Mutating a nanobody against ZapC

The target is the cell division protein ZapC from Orbaceae, possibly a single domain of it: MTNKIIIRPSDNWRWYFDEKYDCLMLEISDDMIFRSRFSSKHLAPDAFEACRFSVNDTSAYYHFYESCSSLNLSEPQKVELVLNAIVARNFLRPQMPKSWYFTQQPVLFMPRFAELVEAEVQDTRQRINLLAVEIGEYASLCLIAEPIVYMSGKQFNISDVVKVMNDRLSSKNTIIDNPKNQEDEDQTIRELLYQICS

The starting nanobody is: EVQLVESGGGLVQPGGSLRLSCAASDYPISRLDVGWYRQAPGKGREFVAAILVSGRTDYADSVKGRFTISRDNSKNTVYLQMNSLRAEDTAVYYCAAFDPDDPLTDYWGQGTQVTVSS

Predicted structure:
């Protein structure tokens, strides 16, 4: 596969459902098609009408990509995660919490949109990263932000979706990362995305 | 395609007990992760309890020690024994089943009303 994908959102990008492959697709160019992980049985009705990559999709792209910058993932894996996160946010049928995969946390926590959060797998005690893509009062829709995770004897892969009760999530505790430089760091990240995405 | 039917709801006084049943047809319930959810008027659906294919169980904090989930494979049925019922347990209770190999695929019953009032 390509070692580095430079992708910048464009209003020429187009969502469409492909009946042959039974999945939601993103046409980036004539010769570059992203295949999402989501088939018709998981998609909401509006996923079946073609539409442009919206301004909201572009905003979500940069927020998700910025949050994923700290992950130990390849650039293609980060882009895959980000694009599937946008699909899950926009087009996934409503999900119910399946929090039994994760240990209940002792401290109350409310995630924010596009936040990278942690959960502890109940049977292995492994701590994993999740990308929060839709925040509810009691539970949040998340994507697995690890290449591979085993939970209850089943393999989960990057971009697999799980809706998790918020009391099973915790903040990814980053040591104080220069709050005074948050604006400068955000600008640098946006400039990098702007230059490396095509 | 699995079909789920809940039964056992009703009106009960505080401190009373009810046993809910979730009977499956057209598929072995032993091959599904099964959960109970509830929805009070004007609120979203809330997780109550689950029994996994492995037999492991999990409960919401609000019901631990009062509710017990169990499975009888010979009757293709999952049960929720609810003891020490409280007014806040009043809700429509839904049984849901999840394919462990495709967690986004879910099956739902139509629900059974539980009302706890003096």
């Amino acid at each position: 596969m390509t070692n580095k994908i430079i992708i910048r959102p464009s209003d020429n990008w187009r969502w469409y459902f492909d009946e042959k492959y039974d999945c939601l697709m993103l046409e980036i160019s004539d010769d570059m098609i992203f295949r999402s992980r989501f088939s018709s049985k998981h998609l909401a009705p509006d996923a079946f009408e073609a539409c442009r990559f919206s301004v909201n999709d572009t905003s979500a792209y940069y927020h998700f990509y910025e949050s994923c910058s700290s992950l130990n993932l390849s650039e293609p894996q980060k882009v895959e995660l980000v694009l599937n996160a946008i699909v899950a946010r926009n087009f996934l049928r409503p999900q119910m919490p399946k929090s039994w995969y994760f240990t209940q946390q002792p401290v109350l926590f409310m995630p924010r949109f596009a936040e990278l959060v942690e959960a502890e797998v109940q049977d292995t005690r492994q701590r994993i990263n999740l990308l929060a893509v839709e925040i509810g009062e009691y539970a949040s829709l998340c994507l697995i932000a690890e290449p591979i995770v085993y939970m209850s004897g089943k393999q989960f892969n990057i971009s697999d979706v799980v809706k998790v009760m918020n009391d099973r999530l915790s903040s990814k505790n980053t040591i104080i990362d220069n709050p005074k430089n948050q604006e400068d760091e955000d600008q640098t990240i946006r400039e990098l995305l702007y230059q490396i995405c095509s | 395609e699995v079909q789920l039917v809940e039964s056992g709801g009703g009106l009960v006084q505080p401190g009373g007990s009810l046993r809910l049943s979730c009977a499956a047809s057209d598929y072995p319930i032993s091959r599904l992760d099964v959960g109970w959810y509830r929805q009070a008027p004007g609120k979203g659906r809330e997780f109550v309890a689950a029994i996994l294919v492995s037999g492991r169980t999990d409960y919401a904090d609000s019901v631990k020690g009062r509710f017990t989930i169990s499975r009888d494979n010979s009757k293709n049925t999952v049960y929720l024994q609810m003891n020490s019922l409280r007014a806040e347990d009043t809700a429509v209770y839904y049984c849901a089943a999840f394919d462990p190999d495709d967690p986004l695929t879910d099956y739902w019953g139509q629900g059974t009303q539980v009302t706890v009032s003096s």

The site on ZapC centres on a stretch from Met96 to Trp100, which the nanobody grips with its framework, CDR2 and CDR3. CDR3 also reaches ZapC's helical Lys41 and His42 and a greasy patch around Phe38 and Val161. All structures and binding outcomes here come from computer prediction, and none has been measured. Numbering runs sequentially along each chain, without an antibody scheme, and the starting nanobody is our first lead.

We begin with R56K in CDR2, where the arginine hydrogen bonds to the backbone of ZapC's Trp100 and rests against its Gln122. The predicted interaction is neither stronger nor weaker than the current lead's, so the lead stays. Lysine gives up the backbone bond and bonds to Gln122 instead, apparently an even trade.

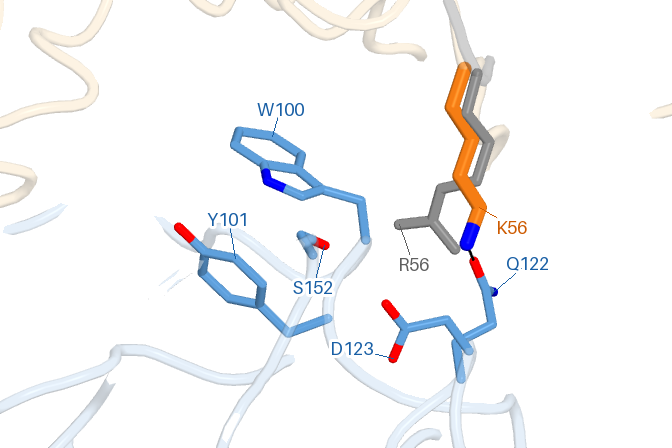
R56K near ZapC's Trp100 and Gln122, with the old side chain gray, the new one orange and target residues blue. Here and below, any dashes link polar atoms that lie close in one sampled model; the text follows the consensus of the predictions, so the two can differ.

A50I and L52M together change CDR2 residues that lie against ZapC's Trp100. With both included, the mutant is expected to track the current lead closely, and it is set aside. The new side chains still touch the tryptophan. Elsewhere, the nanobody's Asp58 loses its salt bridge to ZapC's Arg168 while its Asp33 gains one to Lys154, changes that may offset each other.

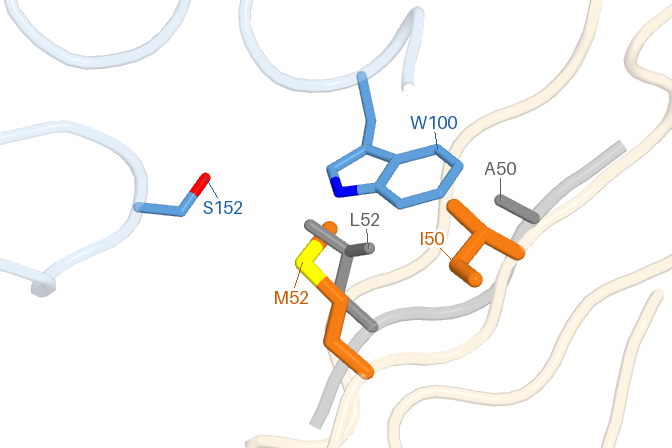
A50I and L52M beside ZapC's Trp100 and Ser152.

D33A replaces a CDR1 aspartate that only grazes ZapC's Trp100. Against the current lead, predicted binding is a tie, and Asp33 stays. Alanine settles against the ring while other contacts come and go, suggesting that this charge is dispensable here.

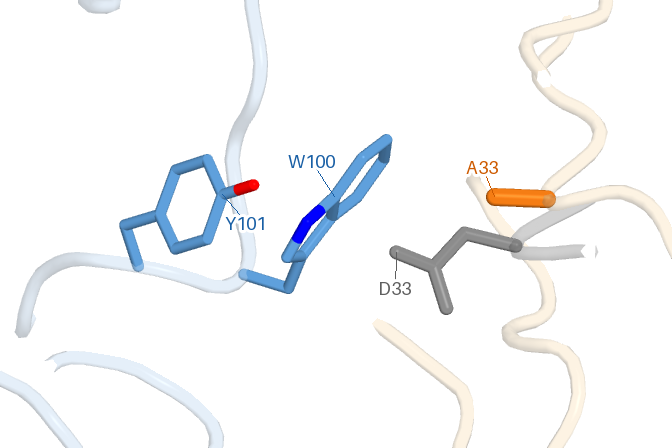
D33A beside ZapC's Trp100 and Tyr101.

D58L changes the CDR2 aspartate that touches ZapC's Trp100 and pairs with its Arg168. The predicted interaction is far weaker than the current lead's. The mutant has no reliable placement on the target, perhaps because leucine offers the arginine neither a charge nor a hydrogen bond.

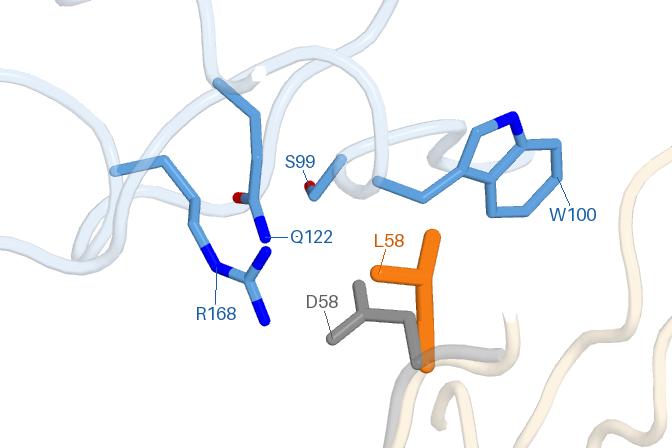
D58L overlaid on the lead's pose, near ZapC's Ser99, Trp100 and Arg168.

L104M alters a CDR3 leucine nestled among ZapC's Phe38, His42, Gln95 and Val161. The methionine version is expected to underperform the current lead. It keeps those neighbours except Gln95, so a branched leucine probably fills this hollow better than a slender, flexible chain.

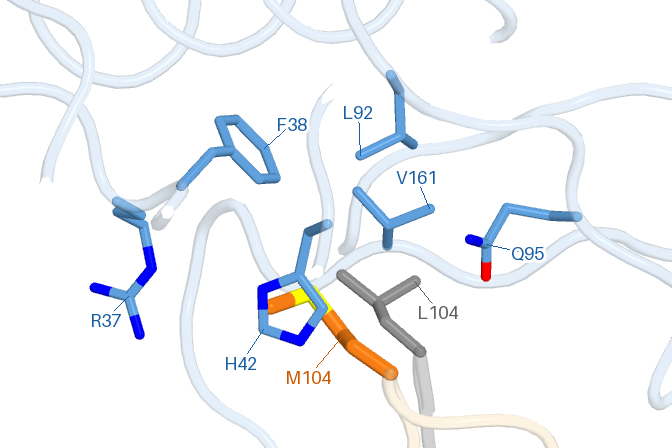
L104M among ZapC's Phe38, His42, Gln95 and Val161.

D102I, also in CDR3, replaces an aspartate that forms a salt bridge with ZapC's Lys41 and a hydrogen bond with its His42. In predicted binding, the current lead wins by a wide margin. No dependable pose emerges, plausibly because isoleucine can make neither interaction.

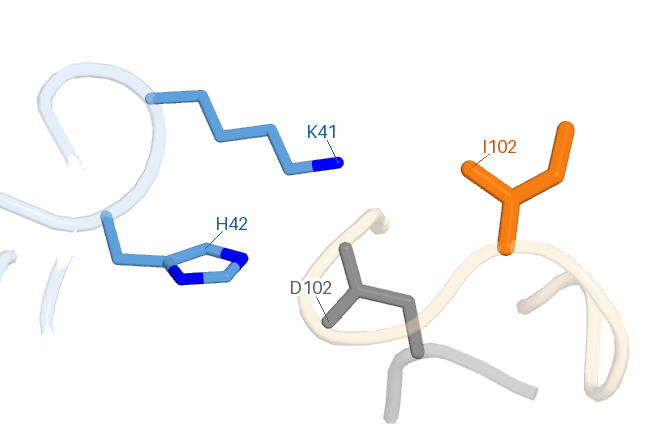
D102I overlaid on the lead's pose, beside ZapC's Lys41 and His42.

T105L changes a nearby threonine that also hydrogen bonds to ZapC's His42. The predicted interaction is stronger, and this mutant becomes the current lead. Leucine trades the bond for packing against the target's Lys41, whose long hydrocarbon stem probably suits a greasy neighbour. The nanobody's Asp102 also nestles against His42, and its Asp33 pairs with ZapC's Lys154.

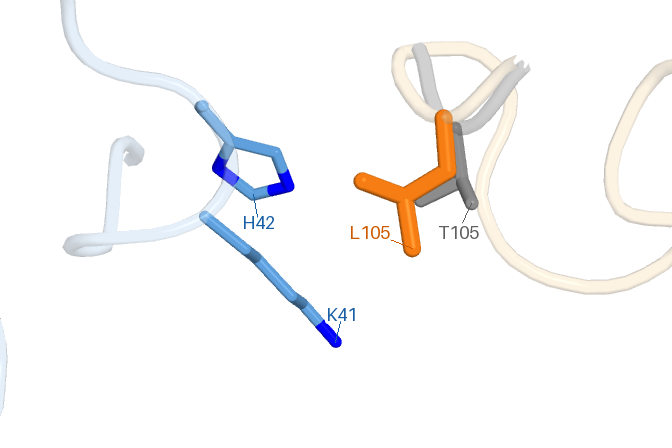
T105L beside ZapC's Lys41 and His42.

D58S puts a small polar residue in place of the aspartate touching ZapC's Trp100 and Arg168. This mutant is expected to fall far short of the current lead. Serine still meets Trp100, but the salt bridge disappears, as does the nanobody's Arg56 bond to the tryptophan's backbone. Polarity alone seems insufficient, although the bridge may not be the whole story, since the A50I and L52M mutant lost it without a net cost.

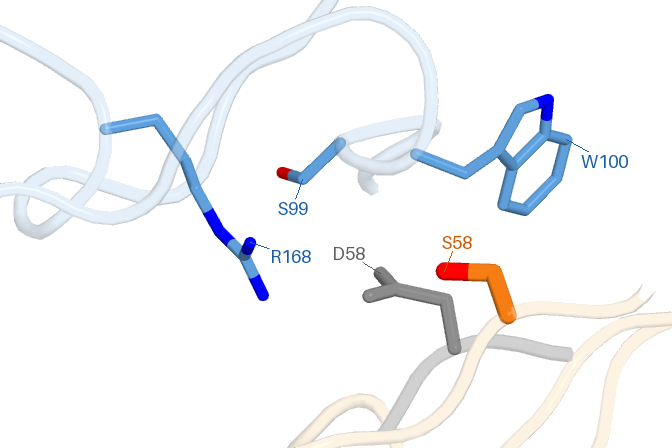
D58S near ZapC's Ser99, Trp100 and Arg168.

D102N swaps the aspartate facing ZapC's Lys41 and His42 for its neutral amide. The predicted advantage goes heavily to the current lead, and the mutant finds no convincing pose. Asparagine is nearly the same size and can still hydrogen bond, which points to the negative charge as the missing ingredient.

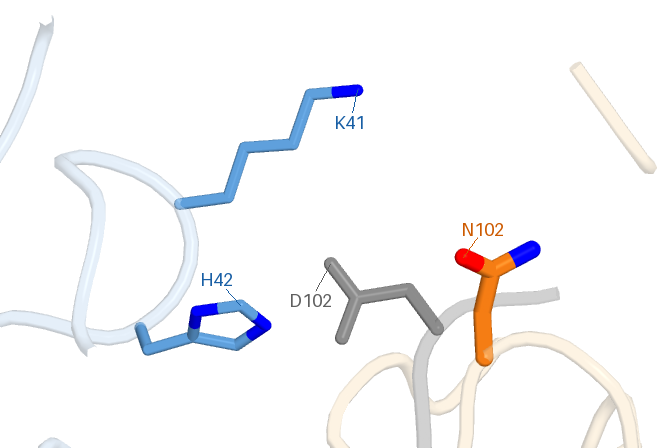
D102N beside ZapC's Lys41 and His42.

D58L now enters the Leu105 background, again replacing the aspartate against ZapC's Trp100 and Arg168. The modelled interaction is much weaker than the current lead's, with no trustworthy pose. Leu105 apparently cannot make up for losing this acid.

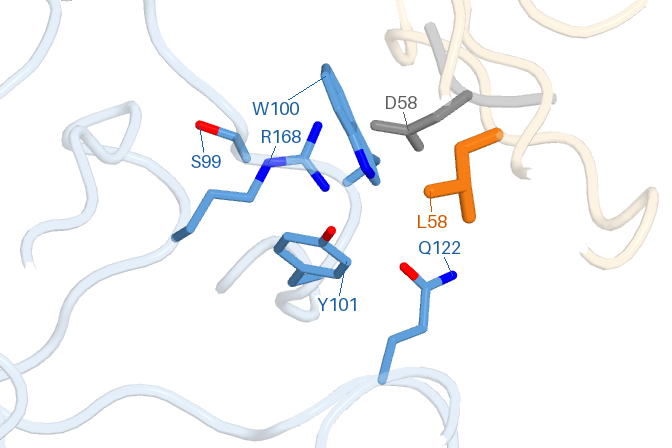
D58L near ZapC's Ser99, Trp100 and Arg168.

A50W and L52I revisit the CDR2 pair lying against ZapC's Trp100. With both present, the nanobody is expected to trail the current lead badly. Both still touch the ring, but the framework's Tyr37 loses its packing on ZapC's Pro97. A bulky tryptophan may push the surfaces apart, though neither mutation is tested alone.

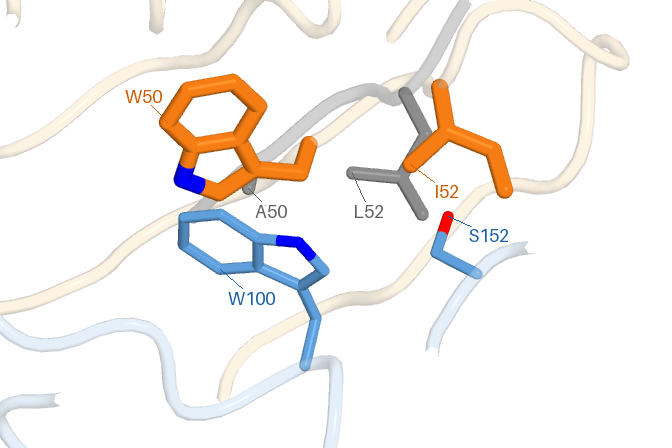
A50W and L52I beside ZapC's Trp100 and Ser152.

D102Y offers ZapC's Lys41 and His42 an aromatic ring in place of the aspartate that bonds to them. Predicted binding strongly favors the current lead, and the mutant cannot be placed with confidence. Greasy, neutral polar and aromatic replacements have now fared alike, consistent with a need for the charge.

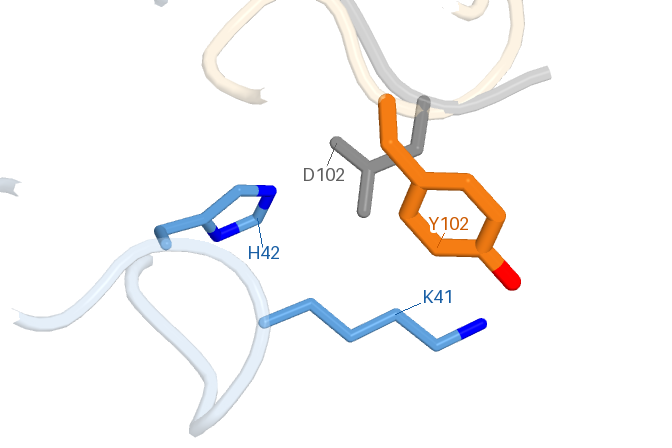
D102Y beside ZapC's Lys41 and His42.

L52P and F98G come together. The CDR2 leucine touches ZapC's Trp100, while the CDR3 phenylalanine lies against both its Lys98 and Trp100. The predicted interaction is stronger, making this mutant the current lead. Proline stays on the tryptophan, glycine only brushes ZapC's Met96 and Lys98, and the pose shifts. The nanobody's Asp33 now packs on Trp100, while its Phe47 and Arg56 let go of that residue, and its Gly44 and Glu46 reach ZapC's Glu137 and Tyr138. Smaller side chains may let the nanobody seat itself differently, but this comparison cannot divide the credit.

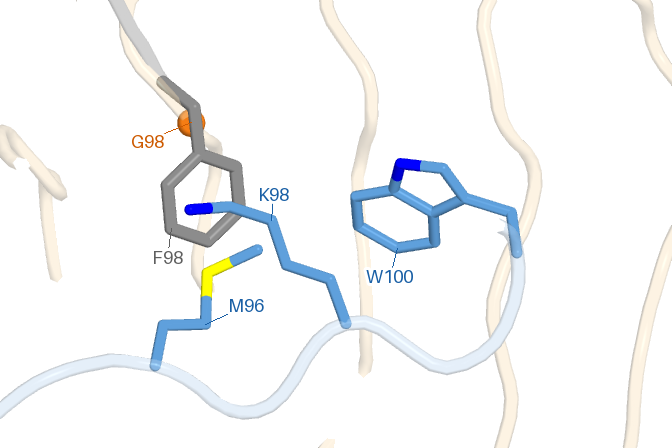
F98G near ZapC's Met96, Lys98 and Trp100.

P52L restores leucine in place of the proline on ZapC's Trp100, keeping the nanobody's Gly98. This mutant is expected to bind far less well than the current lead. Leucine touches the ring and the nanobody's Arg56 regains its backbone bond there, but its Asp58 loses hold of ZapC's Ser99. Proline therefore matters alongside Gly98, perhaps because its compact, rigid ring supports the shifted pose.

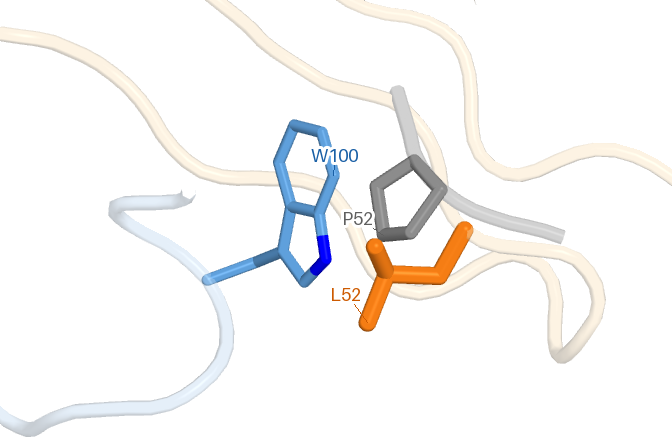
P52L beside ZapC's Trp100.

D33A and L104S change the aspartate now resting on ZapC's Trp100 and the leucine against its Phe38, His42 and Val161. In predicted binding, the advantage goes to the current lead. Alanine still touches Trp100, while serine keeps a backbone hydrogen bond to ZapC's Gln95 but loses the leucine's packing. That loss is the likelier cause, though D33A was neutral only in an earlier background and cannot be cleared.

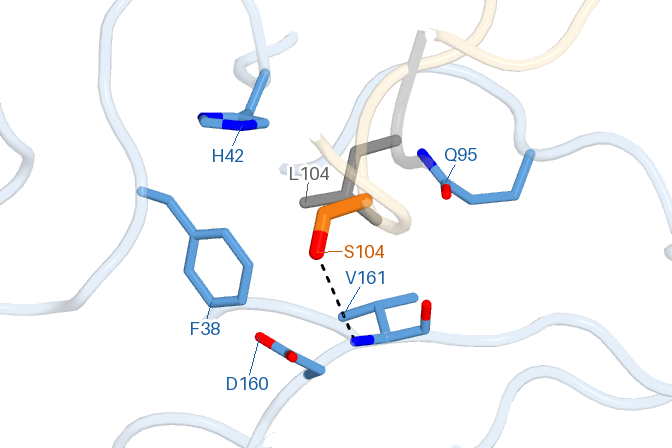
L104S among ZapC's Phe38, His42, Gln95 and Val161.

R56S shortens an arginine that by now only skims ZapC's Gln122. The predicted interaction is stronger, and the mutant becomes the current lead. Serine makes no lasting contact with the target, so the contacts do not explain the gain. Shedding a long, underused side chain may simply help.

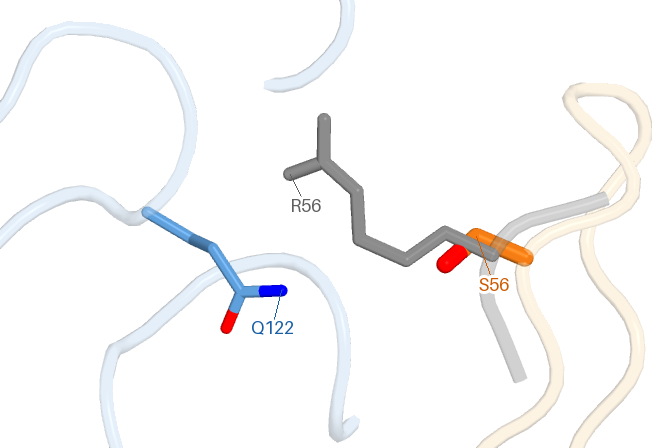
R56S near ZapC's Gln122.

That mutant is the best overall. It carries L52P, R56S, F98G and T105L, has a confidently modelled interface, and is predicted to bind far better than the starting nanobody.

Its sequence is: EVQLVESGGGLVQPGGSLRLSCAASDYPISRLDVGWYRQAPGKGREFVAAIPVSGSTDYADSVKGRFTISRDNSKNTVYLQMNSLRAEDTAVYYCAAGDPDDPLLDYWGQGTQVTVSS

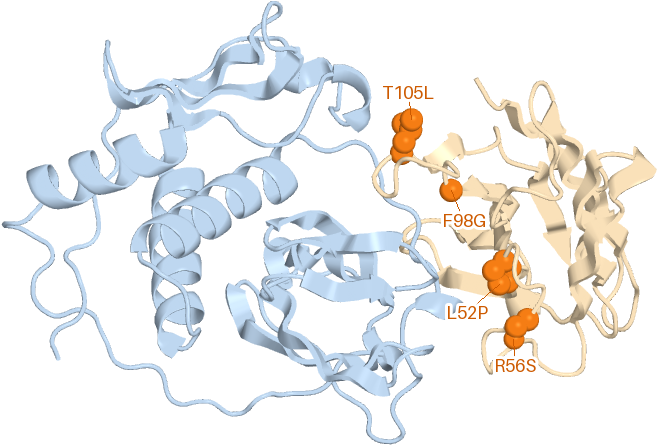
The final complex, with ZapC pale blue, the nanobody pale orange and the mutated side chains as orange spheres.

For this target, the predictions favor keeping the nanobody's Asp58, facing ZapC's Arg168 and Ser99, and its Asp102, facing Lys41 and His42. Every uncharged replacement tried at either position carries a large predicted cost. They also favor leucine at 104, filling the hollow by the target's Phe38 and Val161, and at 105, where it arrives packing on Lys41. The framework's Tyr37 and Trp108, never mutated, hold ZapC's Met96 in both the starting and final models.

Around ZapC's Trp100, the predictions favor compact nanobody residues: Ala50, Pro52 paired with Gly98, and a short serine at nearby position 56. They argue against combining Trp50 with Ile52, restoring Leu52 once Gly98 is present, swapping Leu104 for methionine and probably serine, and above all giving up Asp58 or Asp102.